Tuning an antibody Fv against a YCII-related protein

The target is a YCII-related domain-containing protein from Hyphomicrobiales. Its binding site spans several strands, their neighbouring loops and a helix near the C-terminus.

Target sequence: MITYFVVQSFTLGSRGAFIADDPVPATGAEHARRLAEKLAANKAGVIAFSRSGDQATGEFEDATVLFISGDLPTEVEEAIAA

Starting Fv: VH: QVQLQESGPGLVAPSQSLSITCTVSGFDLAYYRVNWVRQPPGKGLEWLGMILWFGSTSYNSALKSRLSISKDNSKSQVFLKMNSLHTDDTARYYCARVSKDIADYWGQGTTVTVSS VL: DIVLTQSPASLSASVGETVTITCRASGNVGDGLAWYQQKQGKSPQLLVYYIDKLADGVPSRFSGSGSGTQYSLKINSLQPDDFGSYYCQHGSFSTFTFGGGTKLEIK

Predicted complex (target, then binder):
């Protein structure tokens, strides 16, 4: 069992689409939350989350949302909740 | 430096299954999405599917029932499996890293021929 | 699902000419339209992303444009190295689709 902590941000394109930035890894929940708060000032949307799973089988549990700000694409919420 | 390399079986009989491995370096699979794309001889590119950095997958709807994508982050490997092969599945198969919703780095591809 | 229709399927042009390749989308792609170049026997390479932004190292004689459902890649002053195939692509967070491709032959 391993837990990943990730911050995903979205930049608003000139045509109004949410463009997924490259995700930023974090070392824990507090680090992920702080980084997401920092990014939120300049991004159209930000989500920090964790996900636990088995590296050997690739089986992962549902994501735990740590922080959300702004707007997120619907398919992002579905991919994380899956 | 970012690299991707596909390794596959070369020749496979119809009705059997295809397994291809994409080995990556220069980035961490735990934090990047990866595409699979194929190209039949003399034809265009066809998107097969994507694995998200946390393991969820999305597939080309026309091929979804025959495809399975998985990965092992600790080995830096992404796997493509396709069942019930036809001769029409003969193609060069690529893996490609996704960054900012575009495919910025591609493997060299591996050719798979489906023939009796 | 978004379908991308490229035209022409093939064309021939001389060095120094200007060519335009078009990509028509079945629905709104927003900013999510890119162009790739594939030289004979090689993997595709990114040329243009977000409709009109050049990838690093791509010469300024390449340009992308378009809006709504109609998009174009323009190549000014064709060079011998521009021979190959070109693909438009739409991408979202979890899905991709490609146009059928355009084969460019240099006379």
């Amino acid at each position: 069992m391993i837990t990943y902590f990730v911050v995903q941000s979205f930049t608003l394109g000139s045509r109004g689409a949410f463009i997924a930035d490259d995700p930023v890894p974090a070392t824990g929940a507090e680090h992920a939350r702080r980084l997401a708060e920092k990014l939120a000032a300049n991004k159209a949307g930000v989500i920090a989350f964790s996900r636990s799973g088995d590296q050997a089988t690739g089986e992962f549990e549902d994501a735990t949302v740590l922080f959300i700000s702004g707007d997120l694409p619907t398919e992002v919420e579905e991919a994380i909740a899956a | 430096q970012v690299q991707l390399q596909e390794s596959g079986p070369g020749l496979v009989a119809p009705s059997q299954s295809l397994s291809i491995t994409c080995t990556v370096s220069g980035f961490d699979l735990a934090y990047y999405r990866v595409n699979w794309v194929r190209q039949p001889p003399g034809k265009g590119l066809e998107w097969l599917g994507m694995i998200l950095w946390f393991g969820s997958t999305s597939y080309n709807s026309a091929l979804k029932s025959r495809l399975s994508i998985s990965k092992d982050n600790s080995k830096s490997q992404v796997f493509l499996k396709m069942n019930s092969l036809h001769t029409d599945d003969t193609a060069r198969y690529y893996c490609a890293r996704v960054s900012k919703d575009i495919a910025d780095y591609w493997g060299q591809g591996t050719t798979v021929t489906v023939s009796s | 699902d978004i379908v991308l229709t490229q035209s022409p399927a093939s064309l021939s042009a001389s060095v120094g000419e200007t060519v335009t390749i078009t990509c028509r989308a079945s629905g709104n792609v927003g900013d999510g339209l890119a162009w790739y170049q594939q030289k004979q026997g090689k993997s595709p390479q990114l040329l243009v992303y977000y409709i009109d932004k050049l990838a690093d190292g791509v010469p300024s004689r390449f340009s992308g444009s378009g809006s709504g459902t109609q998009y174009s890649l323009k190549i000014n002053s064709l060079q011998p190295d521009d021979f190959g195939s070109y693909y438009c692509q739409h991408g979202s967070f979890s899905t991709f689709t490609f146009g059928g491709g355009t084969k460019l032959e240099i006379k």

Every structure and outcome here is computed, and none has been confirmed by experiment. Numbering runs sequentially along each chain, and residues with no chain label belong to the target.

1. Would you keep light-chain p.Gly30Lys or drop it? Keep it; predicted binding improves, and this mutant becomes the running best. In CDR-L1, glycine only grazes target Arg15 and Ala17, whereas lysine rests against both. Its long hydrocarbon stem probably supplies surface that glycine lacks.

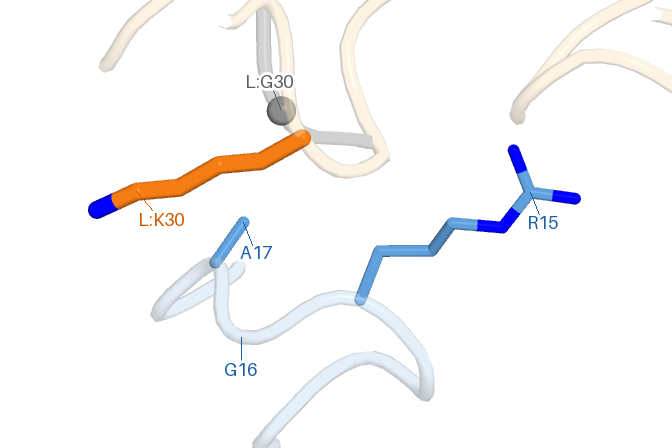
Light-chain p.Gly30Lys, with the old residue gray, the new one orange and target Arg15, Gly16 and Ala17 blue. Dashes in these pictures mark polar contacts in a single prediction; the description keeps to bonds found in a majority of the models.

2. Does heavy-chain p.Tyr31Lys / light-chain p.Asp31Arg enhance binding? No, predicted binding falls sharply. The tyrosine lies against target Val6, Pro23 and Pro25, while the aspartate hydrogen-bonds to the backbone from Ser14 to Ala17. Arginine would be a poor partner for backbone amides, but the mutant cannot be placed reliably, and either mutation could be responsible.

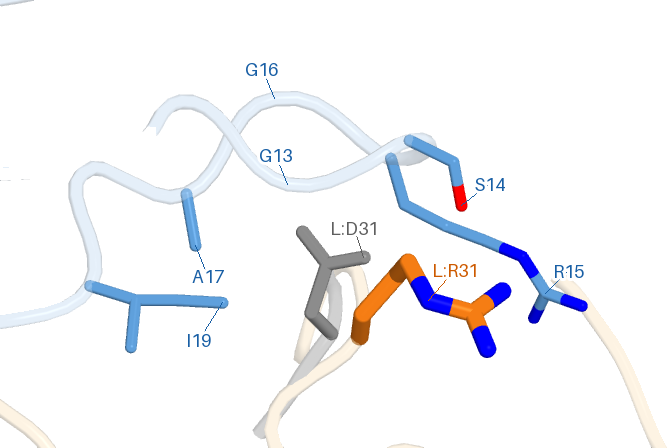
Light-chain p.Asp31Arg, laid onto the earlier pose beside target Gly13 through Ala17.

3. Will the target be bound less tightly after light-chain p.Gly32Leu / p.Ser94Thr? No, more tightly by prediction, and both mutations join the running best. Leucine reaches target Ala17, where glycine has no steady contact. Threonine gives up the serine's hydrogen bond to Glu75 and only brushes the helix. The added nonpolar contact may outweigh that loss, though neither mutation is tested alone.

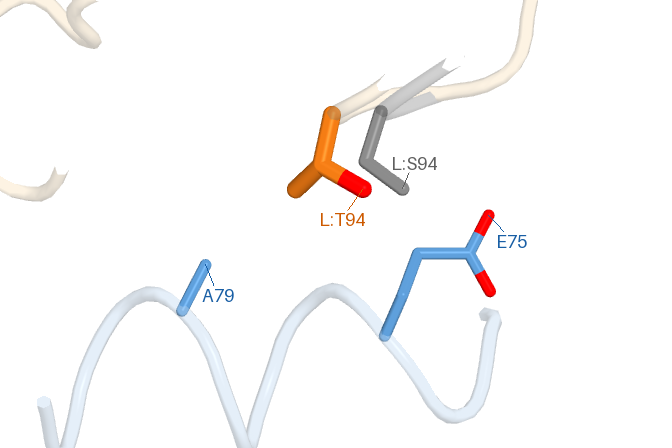
Light-chain p.Ser94Thr with target Glu75 and Ala79.

4. Which direction does binding move with heavy-chain p.Ser99Lys / light-chain p.Phe93Pro? Downward, as modelled. Lysine turns a hydrogen bond with target Asp22 into a salt bridge. Proline, however, meets only Pro73 and Val76, where phenylalanine covers Ala20, Glu75, Val76 and Ala79. Losing the aromatic ring plausibly costs more than the charge pair returns.

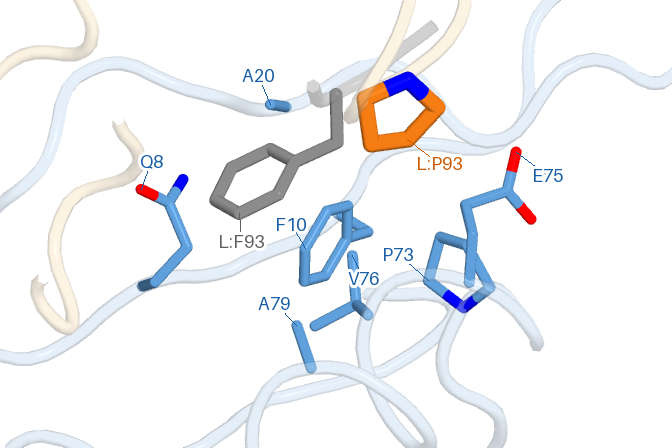
Light-chain p.Phe93Pro with target Ala20, Pro73, Glu75, Val76 and Ala79.

5. Does heavy-chain p.Tyr31Leu / p.Asp101Trp weaken the interaction? Yes, the predicted interaction weakens greatly. Leucine retains the tyrosine's contacts with target Val6 and Pro25. In CDR-H3, tryptophan leans on Ile19 but loses the aspartate's hydrogen bond to the Ala20 backbone. That bond may matter, although the paired mutations leave the cause open.

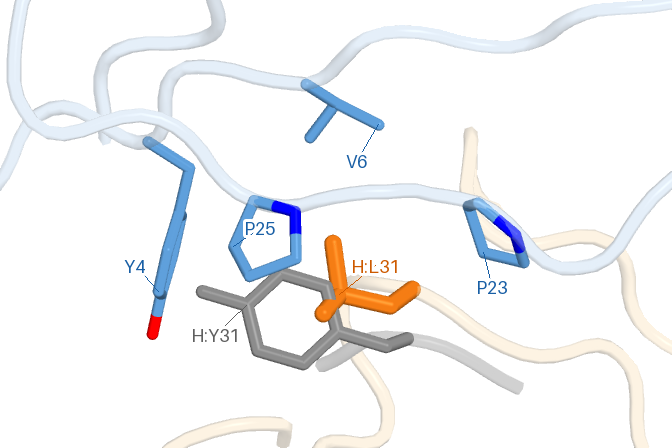
Heavy-chain p.Tyr31Leu with target Tyr4, Val6, Pro23 and Pro25.

6. Would you keep light-chain p.Asp31Met or drop it? Drop it; predicted binding suffers. Methionine touches target Gly13, Ser14, Ala17 and Ile19, but the hydrogen bonds to the loop backbone disappear. A carboxylate can gather several backbone amides around it, and nonpolar contact seems a poor substitute.

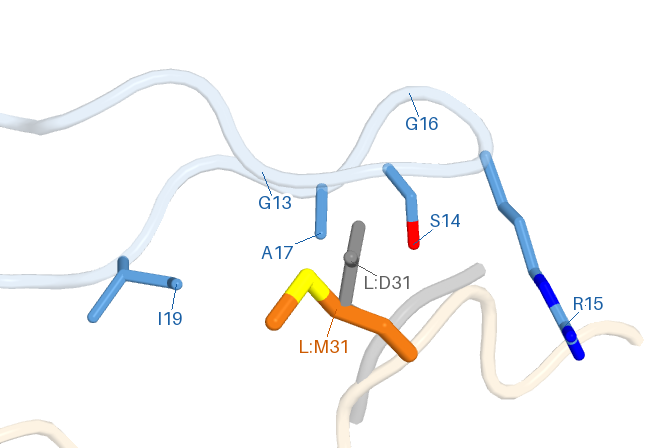
Light-chain p.Asp31Met with target Gly13 through Ala17 and Ile19.

7. Does light-chain p.Asp31Arg / p.Ile51Leu enhance binding? No, it greatly reduces computed binding. The aspartate holds the target loop's backbone and the isoleucine sits against Arg15, but the mutant's placement is too uncertain to assign new contacts. Both mutants carrying this arginine fare badly, which suggests, without proof, that a bulky positive charge is unwelcome beside Arg15.

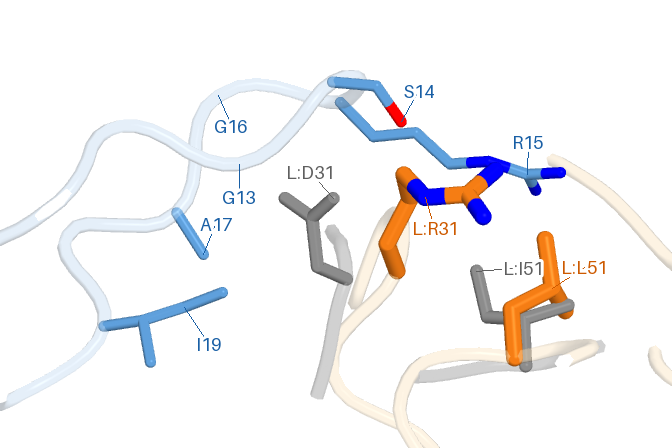
Light-chain p.Asp31Arg / p.Ile51Leu, laid onto the earlier pose beside target Gly13 through Ala17.

8. Will the target be bound less tightly after light-chain p.Asp31Ser? Yes, less tightly, according to the prediction. Serine keeps a hydrogen bond to the backbone of target Ser14 but loses those to Arg15, Gly16 and Ala17. Being small and polar is apparently not enough to replace the carboxylate.

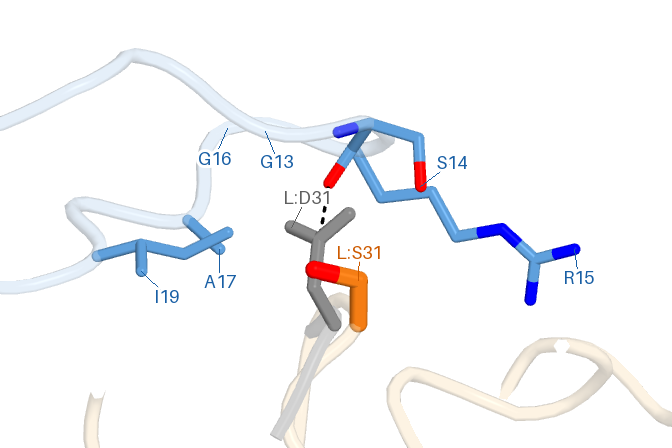
Light-chain p.Asp31Ser with target Gly13 through Ala17.

9. Which direction does binding move with heavy-chain p.Trp53Tyr / p.Asp101Tyr? Nowhere; predicted binding stays about flat, and the running best stands. The first tyrosine keeps the tryptophan's contact with target Pro23, adds Val6 and hydrogen-bonds to Gln8. The second preserves the bond to the Ala20 backbone and adds one to the Phe18 backbone. Contacts lost elsewhere, at Asp22 and Ala79, may cancel these gains.

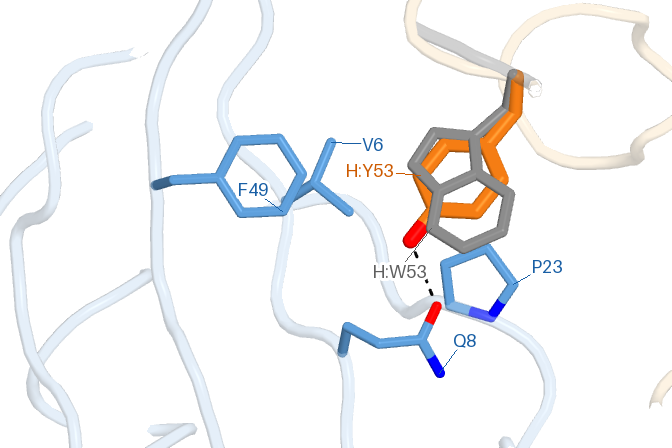
Heavy-chain p.Trp53Tyr with target Val6, Gln8, Pro23 and Phe49.

10. Does light-chain p.Ile51Phe weaken the interaction? Yes, the modelled interaction weakens. In CDR-L2, isoleucine supports target Arg15, while phenylalanine finds no lasting contact. Light-chain Asp31 gains a salt bridge to Arg15 but loses its bond to the Ser14 backbone, so the larger ring may disturb how the loop is seated.

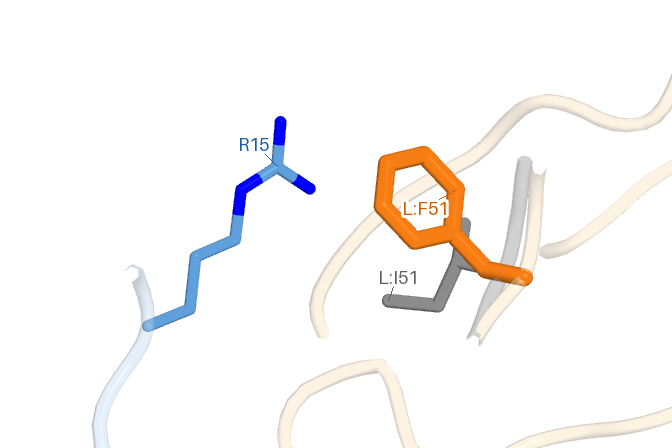
Light-chain p.Ile51Phe with target Arg15.

11. Would you keep heavy-chain p.Tyr32Lys / light-chain p.Lys30Asn or drop it? Either way; predicted binding hardly shifts, and the pair is not carried forward. The new lysine touches target Asp22, as the tyrosine does, and adds a salt bridge. Asparagine retains the contact with Ala17 and adds Gly16. These extra contacts do not explain the flat result.

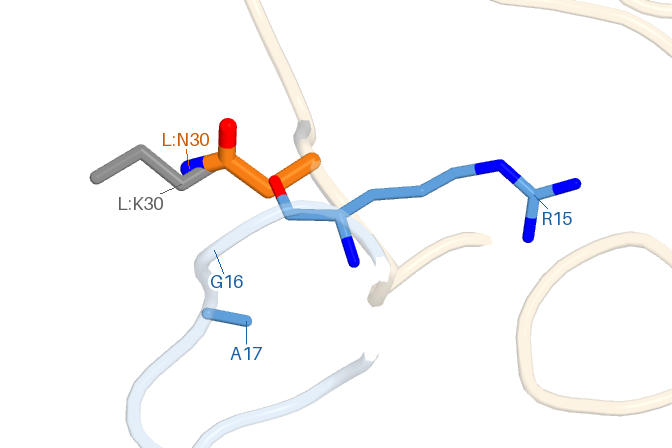
Light-chain p.Lys30Asn with target Arg15, Gly16 and Ala17.

12. Does heavy-chain p.Phe54Leu / p.Gly55Ser enhance binding? Yes, it enhances predicted binding and becomes the running best. In CDR-H2, leucine keeps the contacts with target Phe49 and Arg51 and gains Tyr4, while heavy-chain Trp53 takes over Ala79 and Ile80 from the phenylalanine. Serine, like glycine, only skims the target near Phe60. The CDR may settle better, but this pair alone cannot tell us which mutation helps.

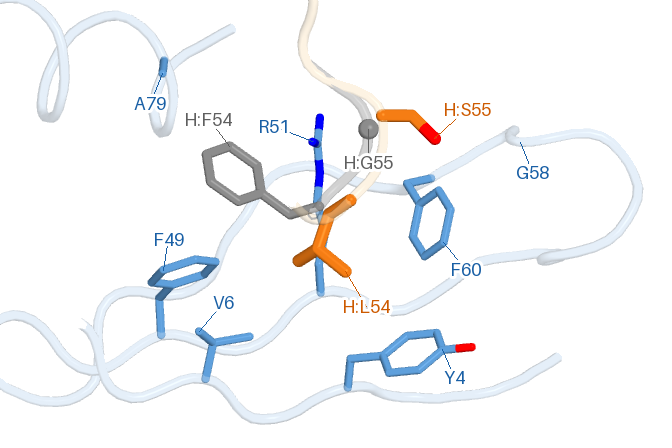
Heavy-chain p.Phe54Leu / p.Gly55Ser with target Tyr4, Phe49, Arg51, Phe60 and Ala79.

13. Will the target be bound less tightly after light-chain p.Phe93Leu? Yes, far less tightly, as computed. This CDR-L3 ring contacts target Gln8, Phe10, Ala20, Glu75 and Val76, bridging strands and helix. Leucine scarcely reaches that surface, and the backbone hydrogen bond to Glu75 goes too. The pocket seems to need the ring's size and shape.

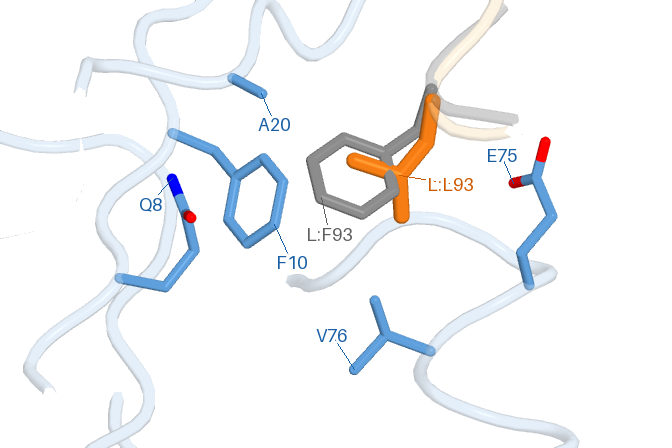
Light-chain p.Phe93Leu with target Gln8, Phe10, Ala20, Glu75 and Val76.

14. Which direction does binding move with heavy-chain p.Leu54Phe? Essentially nowhere in the prediction, so leucine stays. Phenylalanine adds target Val6 and Phe60 to the leucine's contacts but lacks its backbone hydrogen bond to Arg51. Since this reversal costs little, heavy-chain Ser55 probably accounts for the earlier gain, though its faint contacts do not show how.

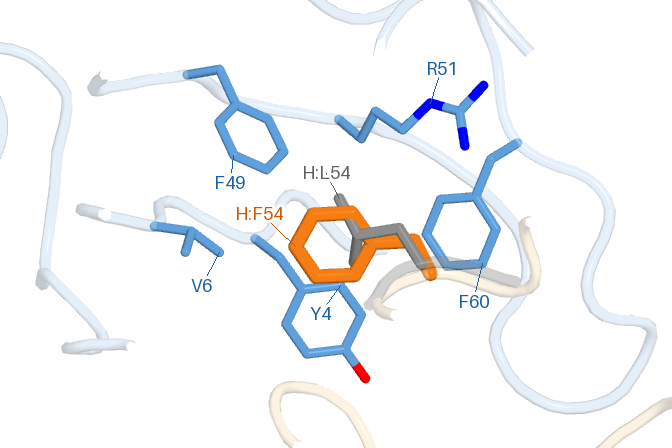
Heavy-chain p.Leu54Phe with target Tyr4, Val6, Phe49, Arg51 and Phe60.

15. Does heavy-chain p.Leu54Lys weaken the interaction? Yes, it is predicted to weaken it severely. Leucine nestles against target Tyr4, Phe49 and Arg51, whereas lysine merely grazes Phe60, and heavy-chain Trp53 loses Gln8 and Pro23. A positive charge probably fits badly in a largely nonpolar patch bordered by arginine.

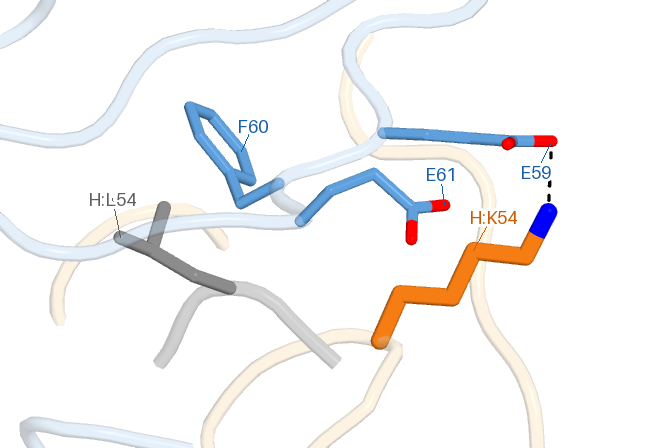
Heavy-chain p.Leu54Lys, with the old binder laid onto the new pose beside target Glu59, Phe60 and Glu61.

The best design overall is mutant 12, predicted to bind far better than the start, with a confidently modelled interface. It carries light-chain p.Gly30Lys / p.Gly32Leu / p.Ser94Thr and heavy-chain p.Phe54Leu / p.Gly55Ser.

Final Fv: VH: QVQLQESGPGLVAPSQSLSITCTVSGFDLAYYRVNWVRQPPGKGLEWLGMILWLSSTSYNSALKSRLSISKDNSKSQVFLKMNSLHTDDTARYYCARVSKDIADYWGQGTTVTVSS VL: DIVLTQSPASLSASVGETVTITCRASGNVKDLLAWYQQKQGKSPQLLVYYIDKLADGVPSRFSGSGSGTQYSLKINSLQPDDFGSYYCQHGSFTTFTFGGGTKLEIK

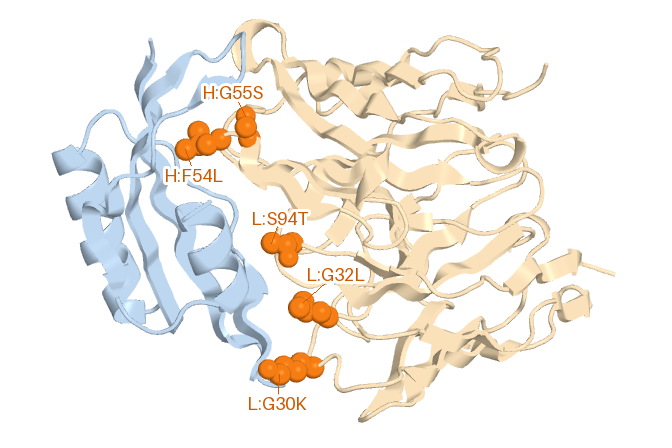
The final complex, target pale blue and binder pale orange, with side chains that differ from the start as orange spheres.

So what does this target want? At its Gly13 to Ala17 turn, the predictions favor light-chain Asp31 holding the backbone, flanked by side chains that reach Ala17, with light-chain Ile51 against Arg15. Between strands and helix, they favor the aromatic ring of light-chain Phe93. Against Tyr4 and Phe49, they favor leucine or phenylalanine at heavy-chain position 54, followed by serine. Less certainly, they favor a side chain at heavy-chain position 101 that can hydrogen-bond to the Ala20 backbone.

The predictions argue against replacing light-chain Asp31, shrinking light-chain Phe93, or putting phenylalanine at light-chain position 51 or lysine at heavy-chain position 54. Mutants that add salt bridges to Asp22 show no net predicted benefit.